# Antibody Fv design against a Zooshikellaceae PIN domain-containing protein

A tryptophan on one of its helices is the landmark of the site studied on this target, a PIN domain-containing protein from Zooshikellaceae. All structures were computed, and each mutation's effect was judged from the predicted interface rather than measured.

Target sequence: MFGLDTNVLVRYIAQDDPKQSKIATELIETKLSDDVPGYITAIAVVEVFWVLKRSYKVEKENLIDILSKLLTTKKFVIENHREVWRALRVYQKGNGDFSDALIATLCLNNDCAAVYTFDKKACSVGMTRLDK

Starting Fv: VH: EVQLVESGAEVKKPGSSVKVSCMASGGTFSRLNFSWVRQAPGQGLEWMGGIIPPAGFTNYAQKFQGRVTITADASTSTVYMELSSLRSEDTAVYYCAREENLKKTLLGGYAMDVWGQGTTVTVSS VL: QSALTQPASLSGSPGQSITISCSGSSSDPKLLKYVSWYQQHPGKAPKLIIYDVNKRLSGVSDRLSGSKSGTTASLTISGLQAEDEADYYCSSDLSVLKQVFGGGTKLTVL

A model of the two together, with the target as the first chain:
């Protein structure tokens, strides 16, 4: 099993670097398998989301599509897979960011009574606004 | 090889609901994605919605939002589509289909590569 | 009403080649990123023939091919045969569990 860093995933998803995207594609499509999977941390998932949103200006609907494909790719083992799926569902239905949805999900799964924020939009993904 | 078998034909009155079942065999149910597609007499195909059963992830076409509910029962390998507040315009054949990423990578799209036989729903007084 | 526009009907003679168009809008570039084609004979369920614009499903004749140029995807059938007489639908995969069908094309082989 091999770990996949954020930049390897971004090169594979974006296909925007003739050399590095080719190398990432060969790794993921020919070297990884159901028996020899790629491991992706929850931190890397959040970083992929942020890079695609901020640097590549990917819209919400396509971010949801990309993240769902990461979660359904059989060659990938994703840390906290269930919680990442739940965060994606919360992100789909709310106005907050995916990273906030994942923070909220992980906190609530650890018996937190509330997850506090100053961001009004994060309330739609399960957080509680402190300055209200 | 995945096969999809749908429930039998239904005749319904306006204002009622219908629940069509789709039983999957020949695969790992928890790895299957499903869509529902309908076709009114003499009309084209119309995508209604779908489900990824292990995630409980659903999405519905805007036209059916609020009237359609898609659910799954892993213990019976069955997906359900329920359409409420039926009208005569809902008379159609209702298909379930497996959505699959045939490229097997996140660079590919999803297509409906396995279809049920269709369930005829007739809405009349 | 569909975001994908197909001609309502086309006809051709045995042995001819025909092309069925599926036109999207230039204002939505993802509308044609992942195009599939379905064949439907009368009284039968639809059958997937082409996925990801130009990939044939296993067991589909090499007489059928898909392509895309600009805002139009195309299905080409060479060497028309009577069995090609069917309804043809394009579809686009827009996002996770979000599909849209074109209006369909009735192909007649004369």
């Amino acid at each position: 099993m091999f770990g996949l860093d954020t930049n390897v995933l971004v090169r594979y998803i974006a296909q925007d670097d003739p050399k590095q995207s080719k190398i990432a594609t060969e790794l993921i499509e020919t070297k990884l398998s159901d028996d020899v999977p790629g491991y992706i941390t929850a931190i890397a998932v959040v970083e992929v989301f942020w890079v695609l949103k901020r640097s590549y200006k990917v819209e919400k609907e396509n971010l949801i599509d990309i993240l769902s494909k990461l979660l359904t790719t059989k060659k990938f083992v994703i840390e906290n897979h269930r919680e990442v799926w739940r965060a994606l569902r919360v992100y789909q239905k709310g106005n907050g960011d995916f990273s906030d949805a994942l923070i909220a999900t992980l906190c609530l799964n650890n018996d937190c009574a509330a997850v506090y924020t100053f961001d009004k939009k994060a309330c739609s993904v399960g957080m509680t606004r402190l300055d209200k | 090889e995945v096969q999809l078998v749908e429930s039998g034909a239904e005749v319904k009155k306006p204002g009622s609901s219908v629940k069509v079942s789709c039983m999957a065999s020949g695969g790992t149910f928890s790895r299957l994605n499903f869509s529902w597609v309908r076709q009114a007499p003499g009309q084209g195909l119309e995508w209604m919605g779908g489900i990824i059963p292990p995630a409980g992830f659903t999405n519905y076409a805007q036209k059916f939002q609020g009237r359609v509910t898609i659910t799954a029962d892993a213990s019976t390998s069955t997906v359900y589509m329920e359409l409420s507040s039926l009208r005569s315009e809902d008379t159609a054949v209702y298909y379930c289909a497996r959505e699959e990423n045939l490229k097997k990578t996140l660079l590919g799209g999803y297509a409906m590569d396995v279809w049920g036989q269709g369930t005829t729903v007739t809405v009349s007084s | 009403q569909s975001a994908l526009t197909q001609p309502a009907s086309l006809s051709g003679s045995p042995g001819q080649s025909i092309t069925i168009s599926c036109s999207g809008s230039s204002s939505d570039p993802k509308l044609l990123k992942y195009v599939s084609w379905y064949q439907q004979h009368p009284g039968k369920a639809p059958k997937l023939i082409i996925y990801d614009v130009n990939k044939r499903l296993s067991g589909v004749s090499d007489r059928l091919s898909g392509s895309k140029s600009g805002t139009t995807a195309s299905l080409t059938i060479s060497g028309l045969q009577a069995e090609d007489e069917a309804d043809y639908y394009c579809s686009s995969d827009l996002s996770v569990l979000k599909q849209v069908f074109g209006g369909g094309t009735k192909l007649t082989v004369l």

Numbering is sequential along each chain, not by an antibody scheme. At the start, heavy-chain CDR-H2 lay against the tryptophan, target W85. CDR-H3 reached target Y12, K69 and L70, while light-chain CDR-L3 met target E61, D65 and S68. Each trial was built on and compared with the baseline, the best design up to that point.

## 1. Heavy-chain A55→G and G56→D, light-chain S95→L

With heavy-chain A55→G and G56→D plus light-chain S95→L, predicted binding went up. Light-chain L95 traded serine's hydrogen bond to the target E61 backbone for packing against E61 and D65. In CDR-H2, G55 only grazed target W85, where alanine had packed, and the backbone hydrogen bond to target R89 passed from position 55 to D56. No mutation could be credited alone, and all three entered the baseline.

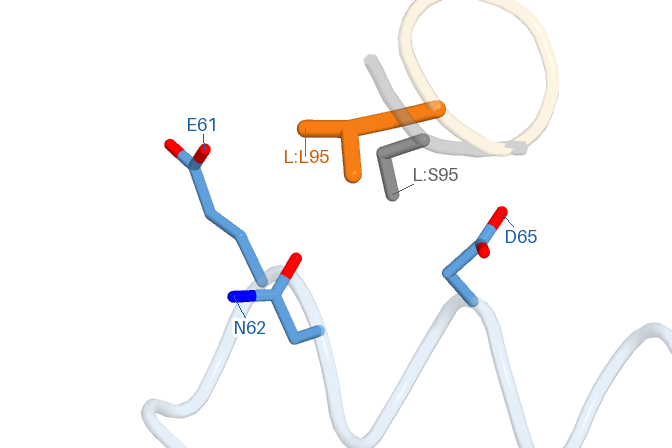
Light-chain S95→L beside target E61, N62 and D65, with the old side chain gray, the new one orange and target residues blue. The close-ups each come from a single predicted structure, whose polar contacts are dashed; only those that persist from model to model count as bonds in the text.

## 2. Heavy-chain P54→Y

Heavy-chain P54→Y gave a large predicted gain in affinity. Proline had packed only against target W85. Tyrosine kept that contact and both packed against and hydrogen-bonded to target H81. An aromatic ring with a polar tip probably suited this tryptophan and histidine pair. Y54 was carried forward.

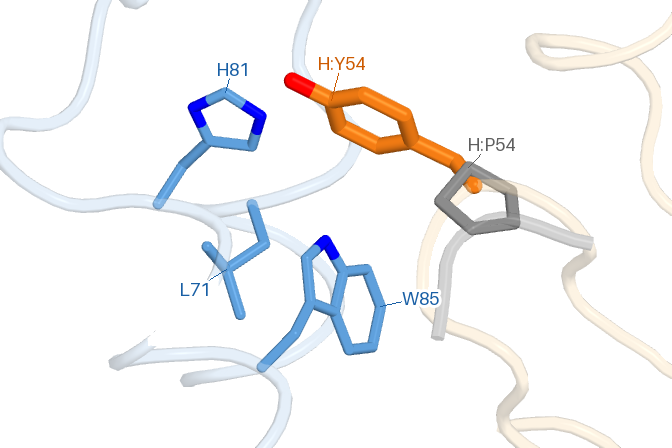
Heavy-chain P54→Y with target L71, H81 and W85, the old binder laid onto the new pose.

## 3. Light-chain V96→A

Light-chain V96→A was predicted to leave a far poorer binder than the baseline. Valine in CDR-L3 had rested against target I64, D65 and S68, with a backbone hydrogen bond to D65. The alanine variant could not be placed reliably, suggesting that a methyl group covered too little of this helix. V96 stayed.

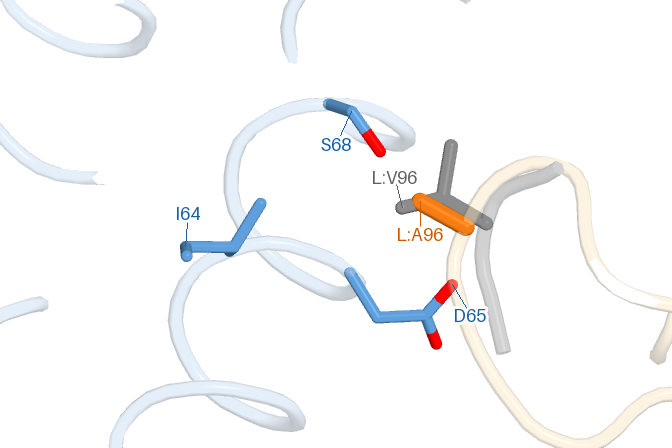
Light-chain V96→A with target I64, D65 and S68.

## 4. Heavy-chain R31→D, light-chain K30→S and V96→G

Combining heavy-chain R31→D with light-chain K30→S and V96→G likely weakened engagement sharply. No dependable pose emerged. Heavy-chain R31 had packed against target K74, and light-chain K30 had only brushed target E61 and N62. Removing the valine side chain may have been enough, given trial 3, but the effects were not separated. The set was dropped.

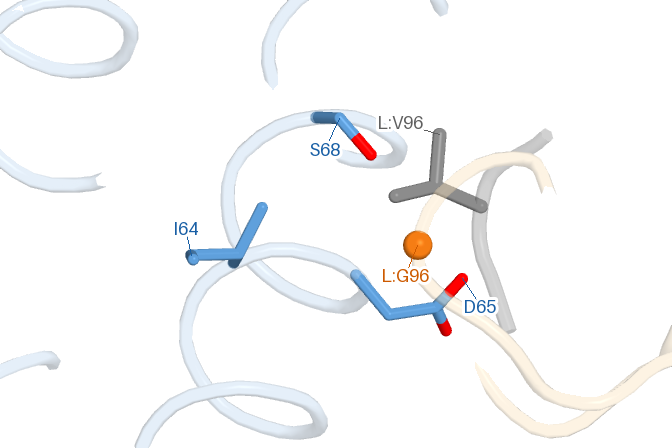
Light-chain V96→G with target I64, D65 and S68.

## 5. Heavy-chain G55→S and Y110→H, light-chain Y34→M

Heavy-chain G55→S and Y110→H with light-chain Y34→M were likely very detrimental to binding. In the baseline, the heavy-chain G55 backbone hydrogen-bonded to target R89, and Y110 to target T72, while light-chain Y34 hardly reached target K69. The variant's placement was too uncertain to show which change mattered, and none was kept.

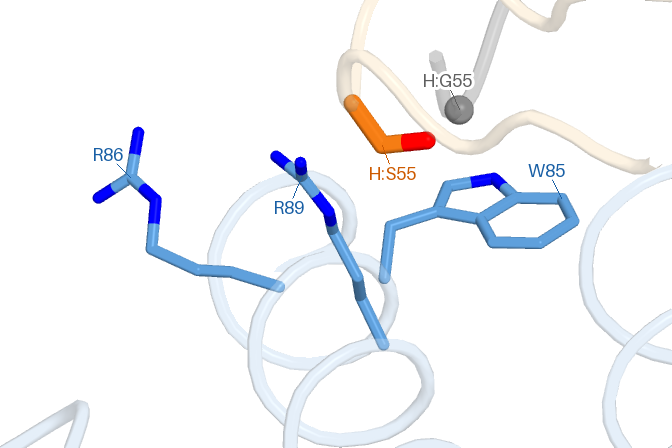
Heavy-chain G55→S with target W85, R86 and R89.

## 6. Heavy-chain F57→L

The Fv bearing heavy-chain F57→L was predicted to hold the target less well than the baseline. Phenylalanine in CDR-H2 had spanned target I64, W85, L88 and Q92, whereas leucine reached only W85 and R89. The broad ring apparently bridged this largely hydrophobic patch better than a smaller, branched side chain, and F57 was retained.

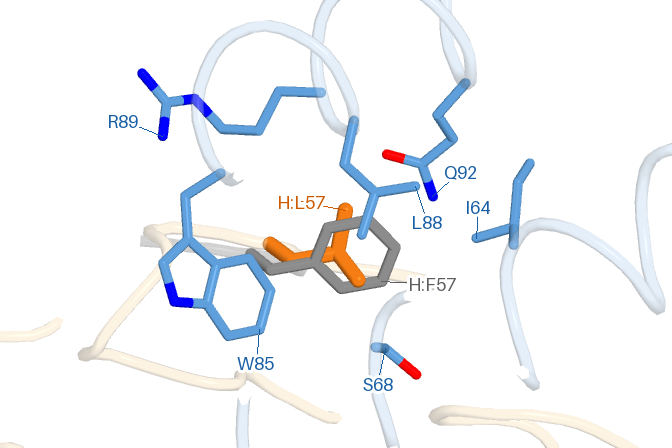
Heavy-chain F57→L among target I64, S68, W85, L88, R89 and Q92.

## 7. Heavy-chain L107→A

With heavy-chain L107→A, predicted binding fell steeply. Leucine in CDR-H3 had packed against target Y12 and Q15, but alanine made no lasting contact, probably for lack of reach. Salt bridges appeared from heavy-chain E100 to target K74 and from light-chain K30 to target E61, without making up the loss. L107 stayed.

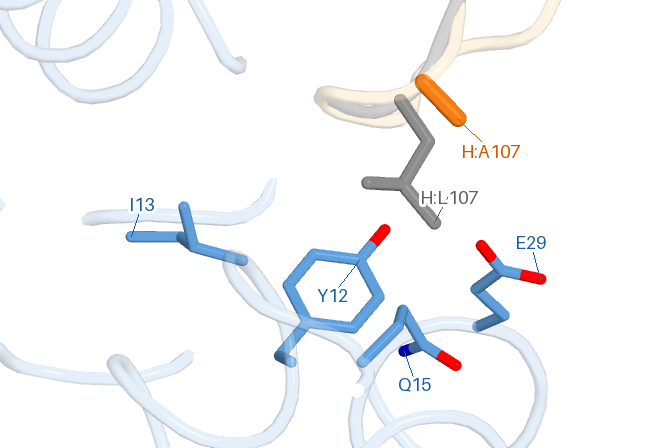
Heavy-chain L107→A near target Y12, I13, Q15 and E29.

## 8. Heavy-chain I52→P

Heavy-chain I52→P brought a large predicted loss of affinity. Isoleucine had packed against target T72 and W85, and the proline variant had no trustworthy pose. Proline may have removed that packing or distorted the CDR-H2 backbone leading to Y54 and F57. It was rejected.

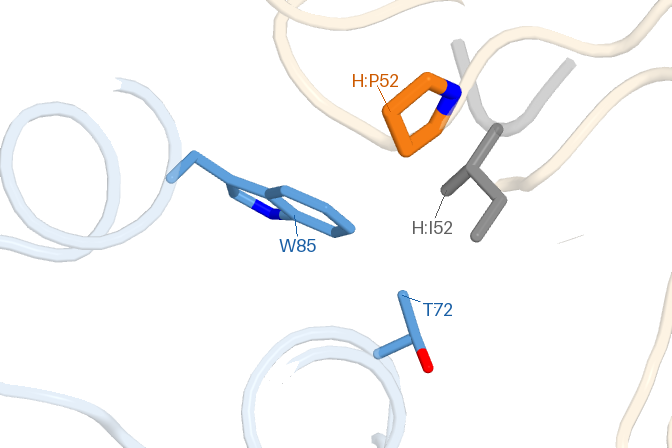
Heavy-chain I52→P with target T72 and W85.

## 9. Heavy-chain G55→R and L107→F, light-chain L95→M

Heavy-chain G55→R and L107→F with light-chain L95→M were predicted to make a much poorer binder. The pose shifted. Heavy-chain R55 hydrogen-bonded to the backbone of target L71 and F76, where glycine had bonded to R89, and F107 kept target Y12 but lost Q15. Light-chain M95 met target I64 and R89 instead of E61, N62 and D65.

Heavy-chain Y54 lost its hold on target H81 and W85, which plausibly outweighed the new polar contacts. The cause could not be assigned to one mutation, and the baseline stood.

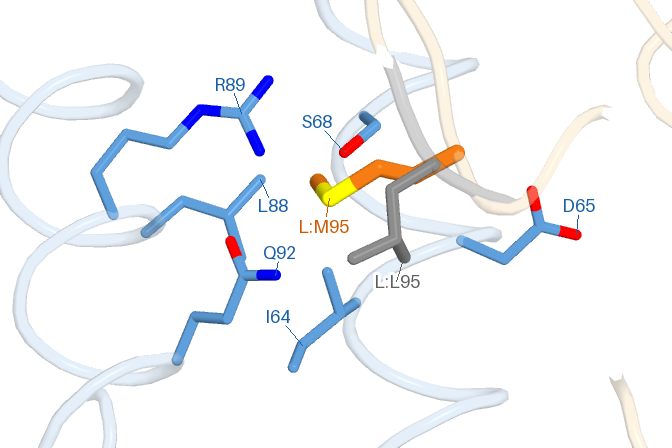
Light-chain L95→M with target I64, D65, S68, L88, R89 and Q92, the old binder laid onto the new pose.

## 10. Heavy-chain G55→T

Heavy-chain G55→T likely made engagement much weaker. Glycine had hydrogen-bonded to target R89 through its backbone, and with threonine no reliable pose was found. A branched side chain may have crowded the target helix or restricted the turn of CDR-H2. G55 remained.

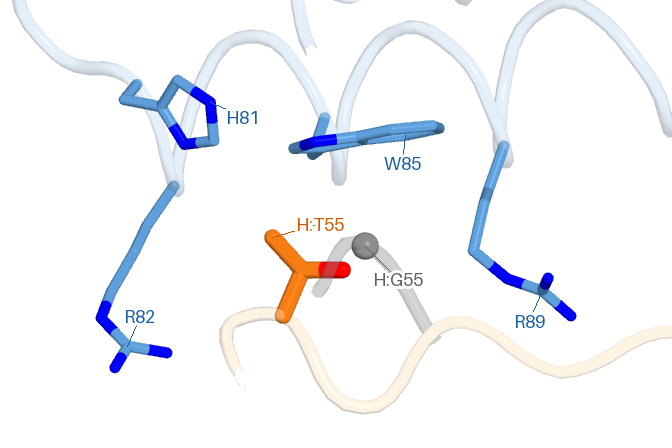
Heavy-chain G55→T near target H81, R82, W85 and R89.

## 11. Heavy-chain G55→Q

Heavy-chain G55→Q was likely detrimental to binding. In place of glycine's bond to target R89, glutamine hydrogen-bonded to H81 and the L71 backbone and packed against W85. However, the pose moved, taking heavy-chain Y54 off target W85 and F57 off target I64. The flexible side chain seemingly found room only at its neighbors' expense, and it was not kept.

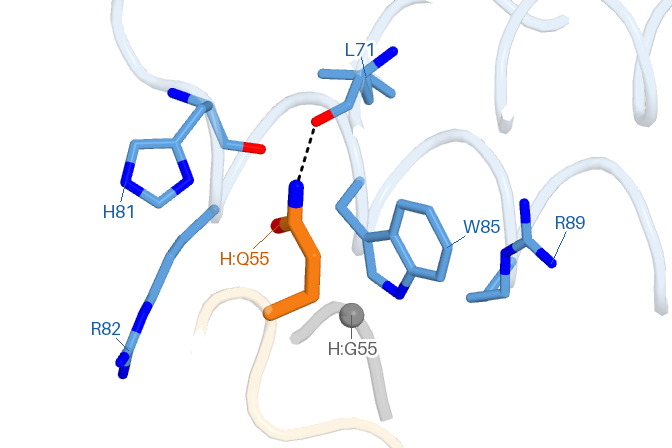
Heavy-chain G55→Q with target L71, H81, R82, W85 and R89.

## 12. Heavy-chain G55→S, L106→Y and G108→Y

The Fv bearing heavy-chain G55→S, L106→Y and G108→Y was predicted to hold the target far less well. Its pose was unresolved. In CDR-H3, L106 had nestled among target Y12, I13, K69 and L70, and the G108 backbone had hydrogen-bonded to K69. Two tyrosines may have overfilled this space, although the serine at heavy-chain 55 could also have been responsible. All three were discarded.

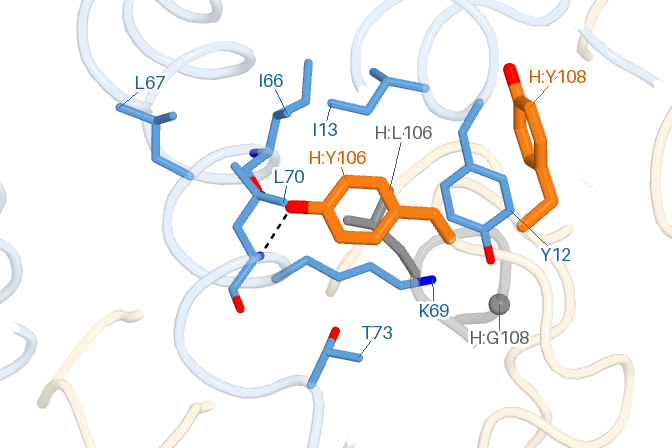
Heavy-chain L106→Y and G108→Y with target Y12, I13, I66, L67, K69, L70 and T73.

## 13. Heavy-chain D56→E

With heavy-chain D56→E, predicted binding stayed about level. Aspartate had only skimmed target R89, and the longer glutamate packed against it without forming a salt bridge. That extra contact apparently added little, so the baseline kept D56.

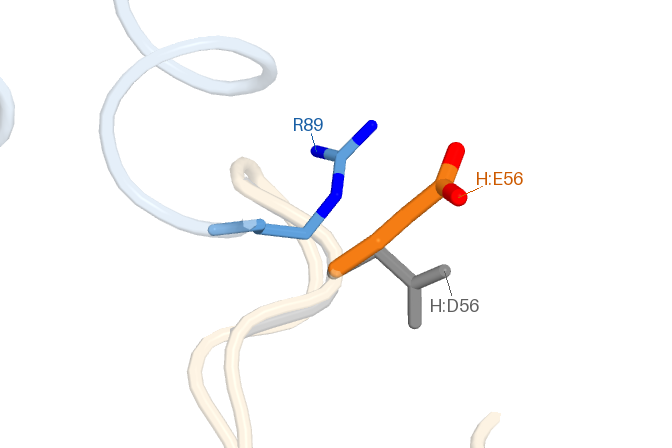
Heavy-chain D56→E beside target R89.

## 14. Heavy-chain G109→P

Heavy-chain G109→P gave a predicted gain in affinity. Neither residue made steady contact with the target, so the effect was presumably indirect, with proline stiffening or reshaping CDR-H3. Heavy-chain L106 gained a backbone hydrogen bond to target Y12 and packing against T73, and heavy-chain R31 bonded to the target T72 backbone. Some contacts were lost, including the hydrogen bond from heavy-chain Y110 to target T72. P109 joined the baseline.

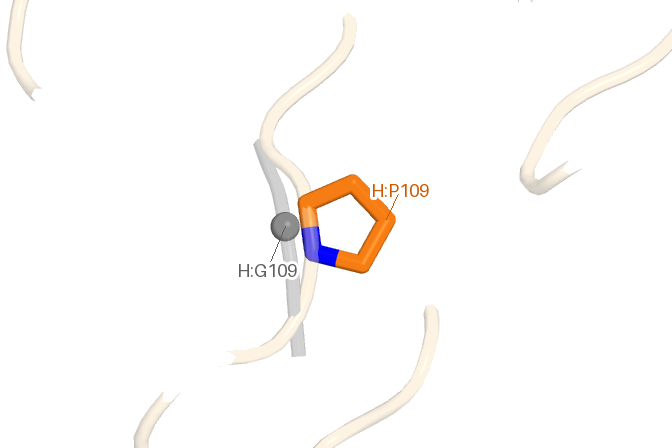
Heavy-chain G109→P, with no target residue close enough to be drawn.

## 15. Heavy-chain T28→S and G55→A, light-chain K30→D

Heavy-chain T28→S and G55→A with light-chain K30→D were predicted to leave a far poorer binder. No convincing pose was obtained. Heavy-chain T28 and light-chain K30 had only grazed target K74 and N62, respectively, while heavy-chain G55 had bonded to R89. The starting design had accommodated alanine at 55, though before Y54 was present, and the new aspartate might have been repelled by target E61. The cause remained open, and the set was dropped.

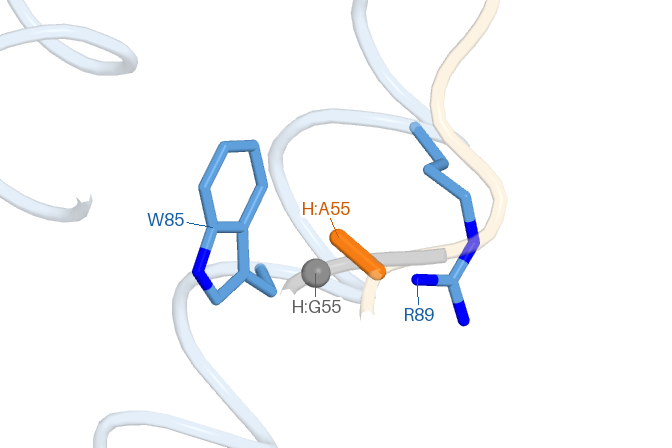
Heavy-chain G55→A with target W85 and R89.

## 16. Light-chain V96→I

With light-chain V96→I, engagement likely remained steady. Isoleucine preserved the backbone hydrogen bond to target D65 and packed against K69 rather than D65 and S68. Together with trial 3, this suggested that a branched hydrophobic side chain sufficed, with no benefit from the extra carbon. V96 was retained.

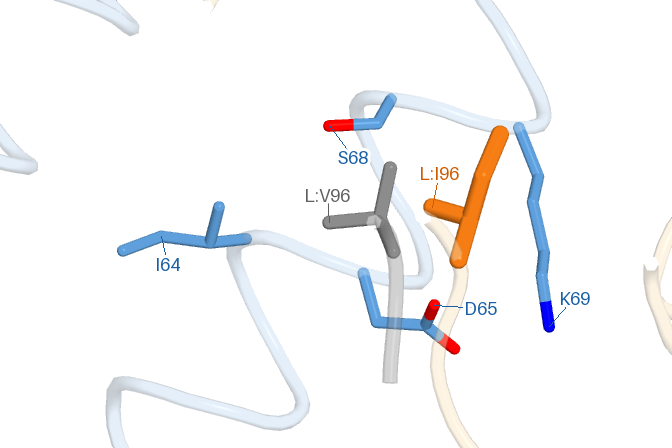
Light-chain V96→I with target I64, D65, S68 and K69.

## 17. Heavy-chain I52→M

Heavy-chain I52→M was likely very detrimental to binding. Isoleucine had packed against target W85, but methionine lay against T72 instead, and heavy-chain Y54 lost its hydrogen bond to target H81. Given the proline result too, isoleucine's shape probably mattered for supporting CDR-H2 against the tryptophan. I52 stayed.

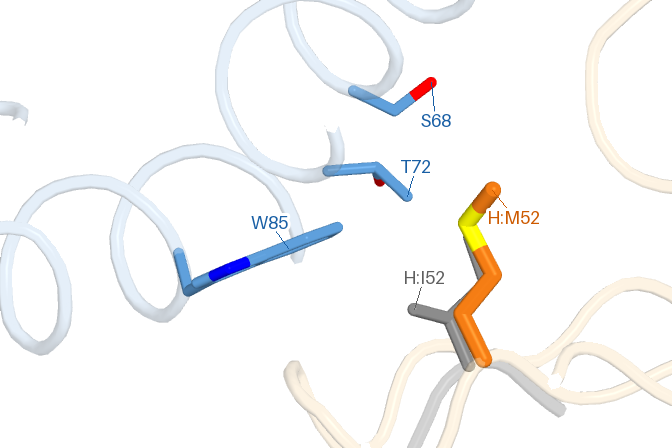
Heavy-chain I52→M with target S68, T72 and W85.

## The best design and what the target wants

The best design came from trial 14 and carried heavy-chain P54→Y, A55→G, G56→D and G109→P with light-chain S95→L. Its interface was modelled with confidence, and it was predicted to bind far better than the starting Fv.

Final Fv: VH: EVQLVESGAEVKKPGSSVKVSCMASGGTFSRLNFSWVRQAPGQGLEWMGGIIPYGDFTNYAQKFQGRVTITADASTSTVYMELSSLRSEDTAVYYCAREENLKKTLLGPYAMDVWGQGTTVTVSS VL: QSALTQPASLSGSPGQSITISCSGSSSDPKLLKYVSWYQQHPGKAPKLIIYDVNKRLSGVSDRLSGSKSGTTASLTISGLQAEDEADYYCSSDLLVLKQVFGGGTKLTVL

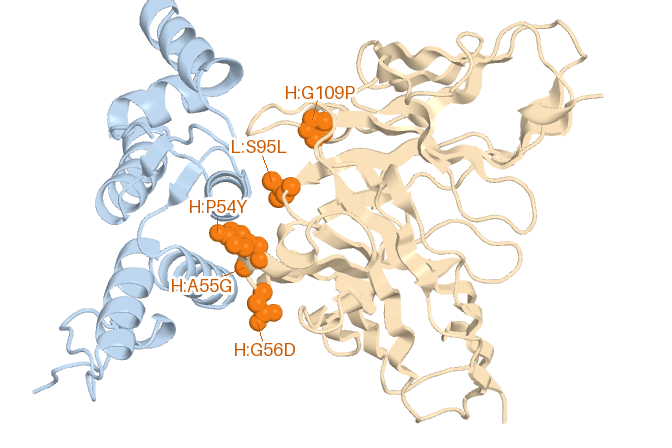
The whole final complex, with the target pale blue, the binder pale orange and side chains that differ from the start as orange spheres.

Around target W85, the predictions favored heavy-chain isoleucine at 52, tyrosine at 54 to reach target H81, and phenylalanine at 57 to bridge target I64 and L88. Glycine was preferred at heavy-chain 55, with its backbone bonded to target R89, while either acidic residue served at 56.

Near target Y12, K69 and L70, they favored heavy-chain leucines at 106 and 107, backed by proline at 109, although 106 was never varied alone. Along the helix bearing target E61 to K69, light-chain 96 called for valine or isoleucine. Leucine at light-chain 95 packed there too, but its contribution was not isolated.

The predictions argued against shrinking heavy-chain F57, heavy-chain L107 or light-chain V96, putting proline or methionine at heavy-chain 52, and adding bulk at heavy-chain 55. New salt bridges and hydrogen bonds did not rescue variants that gave up the main packing contacts.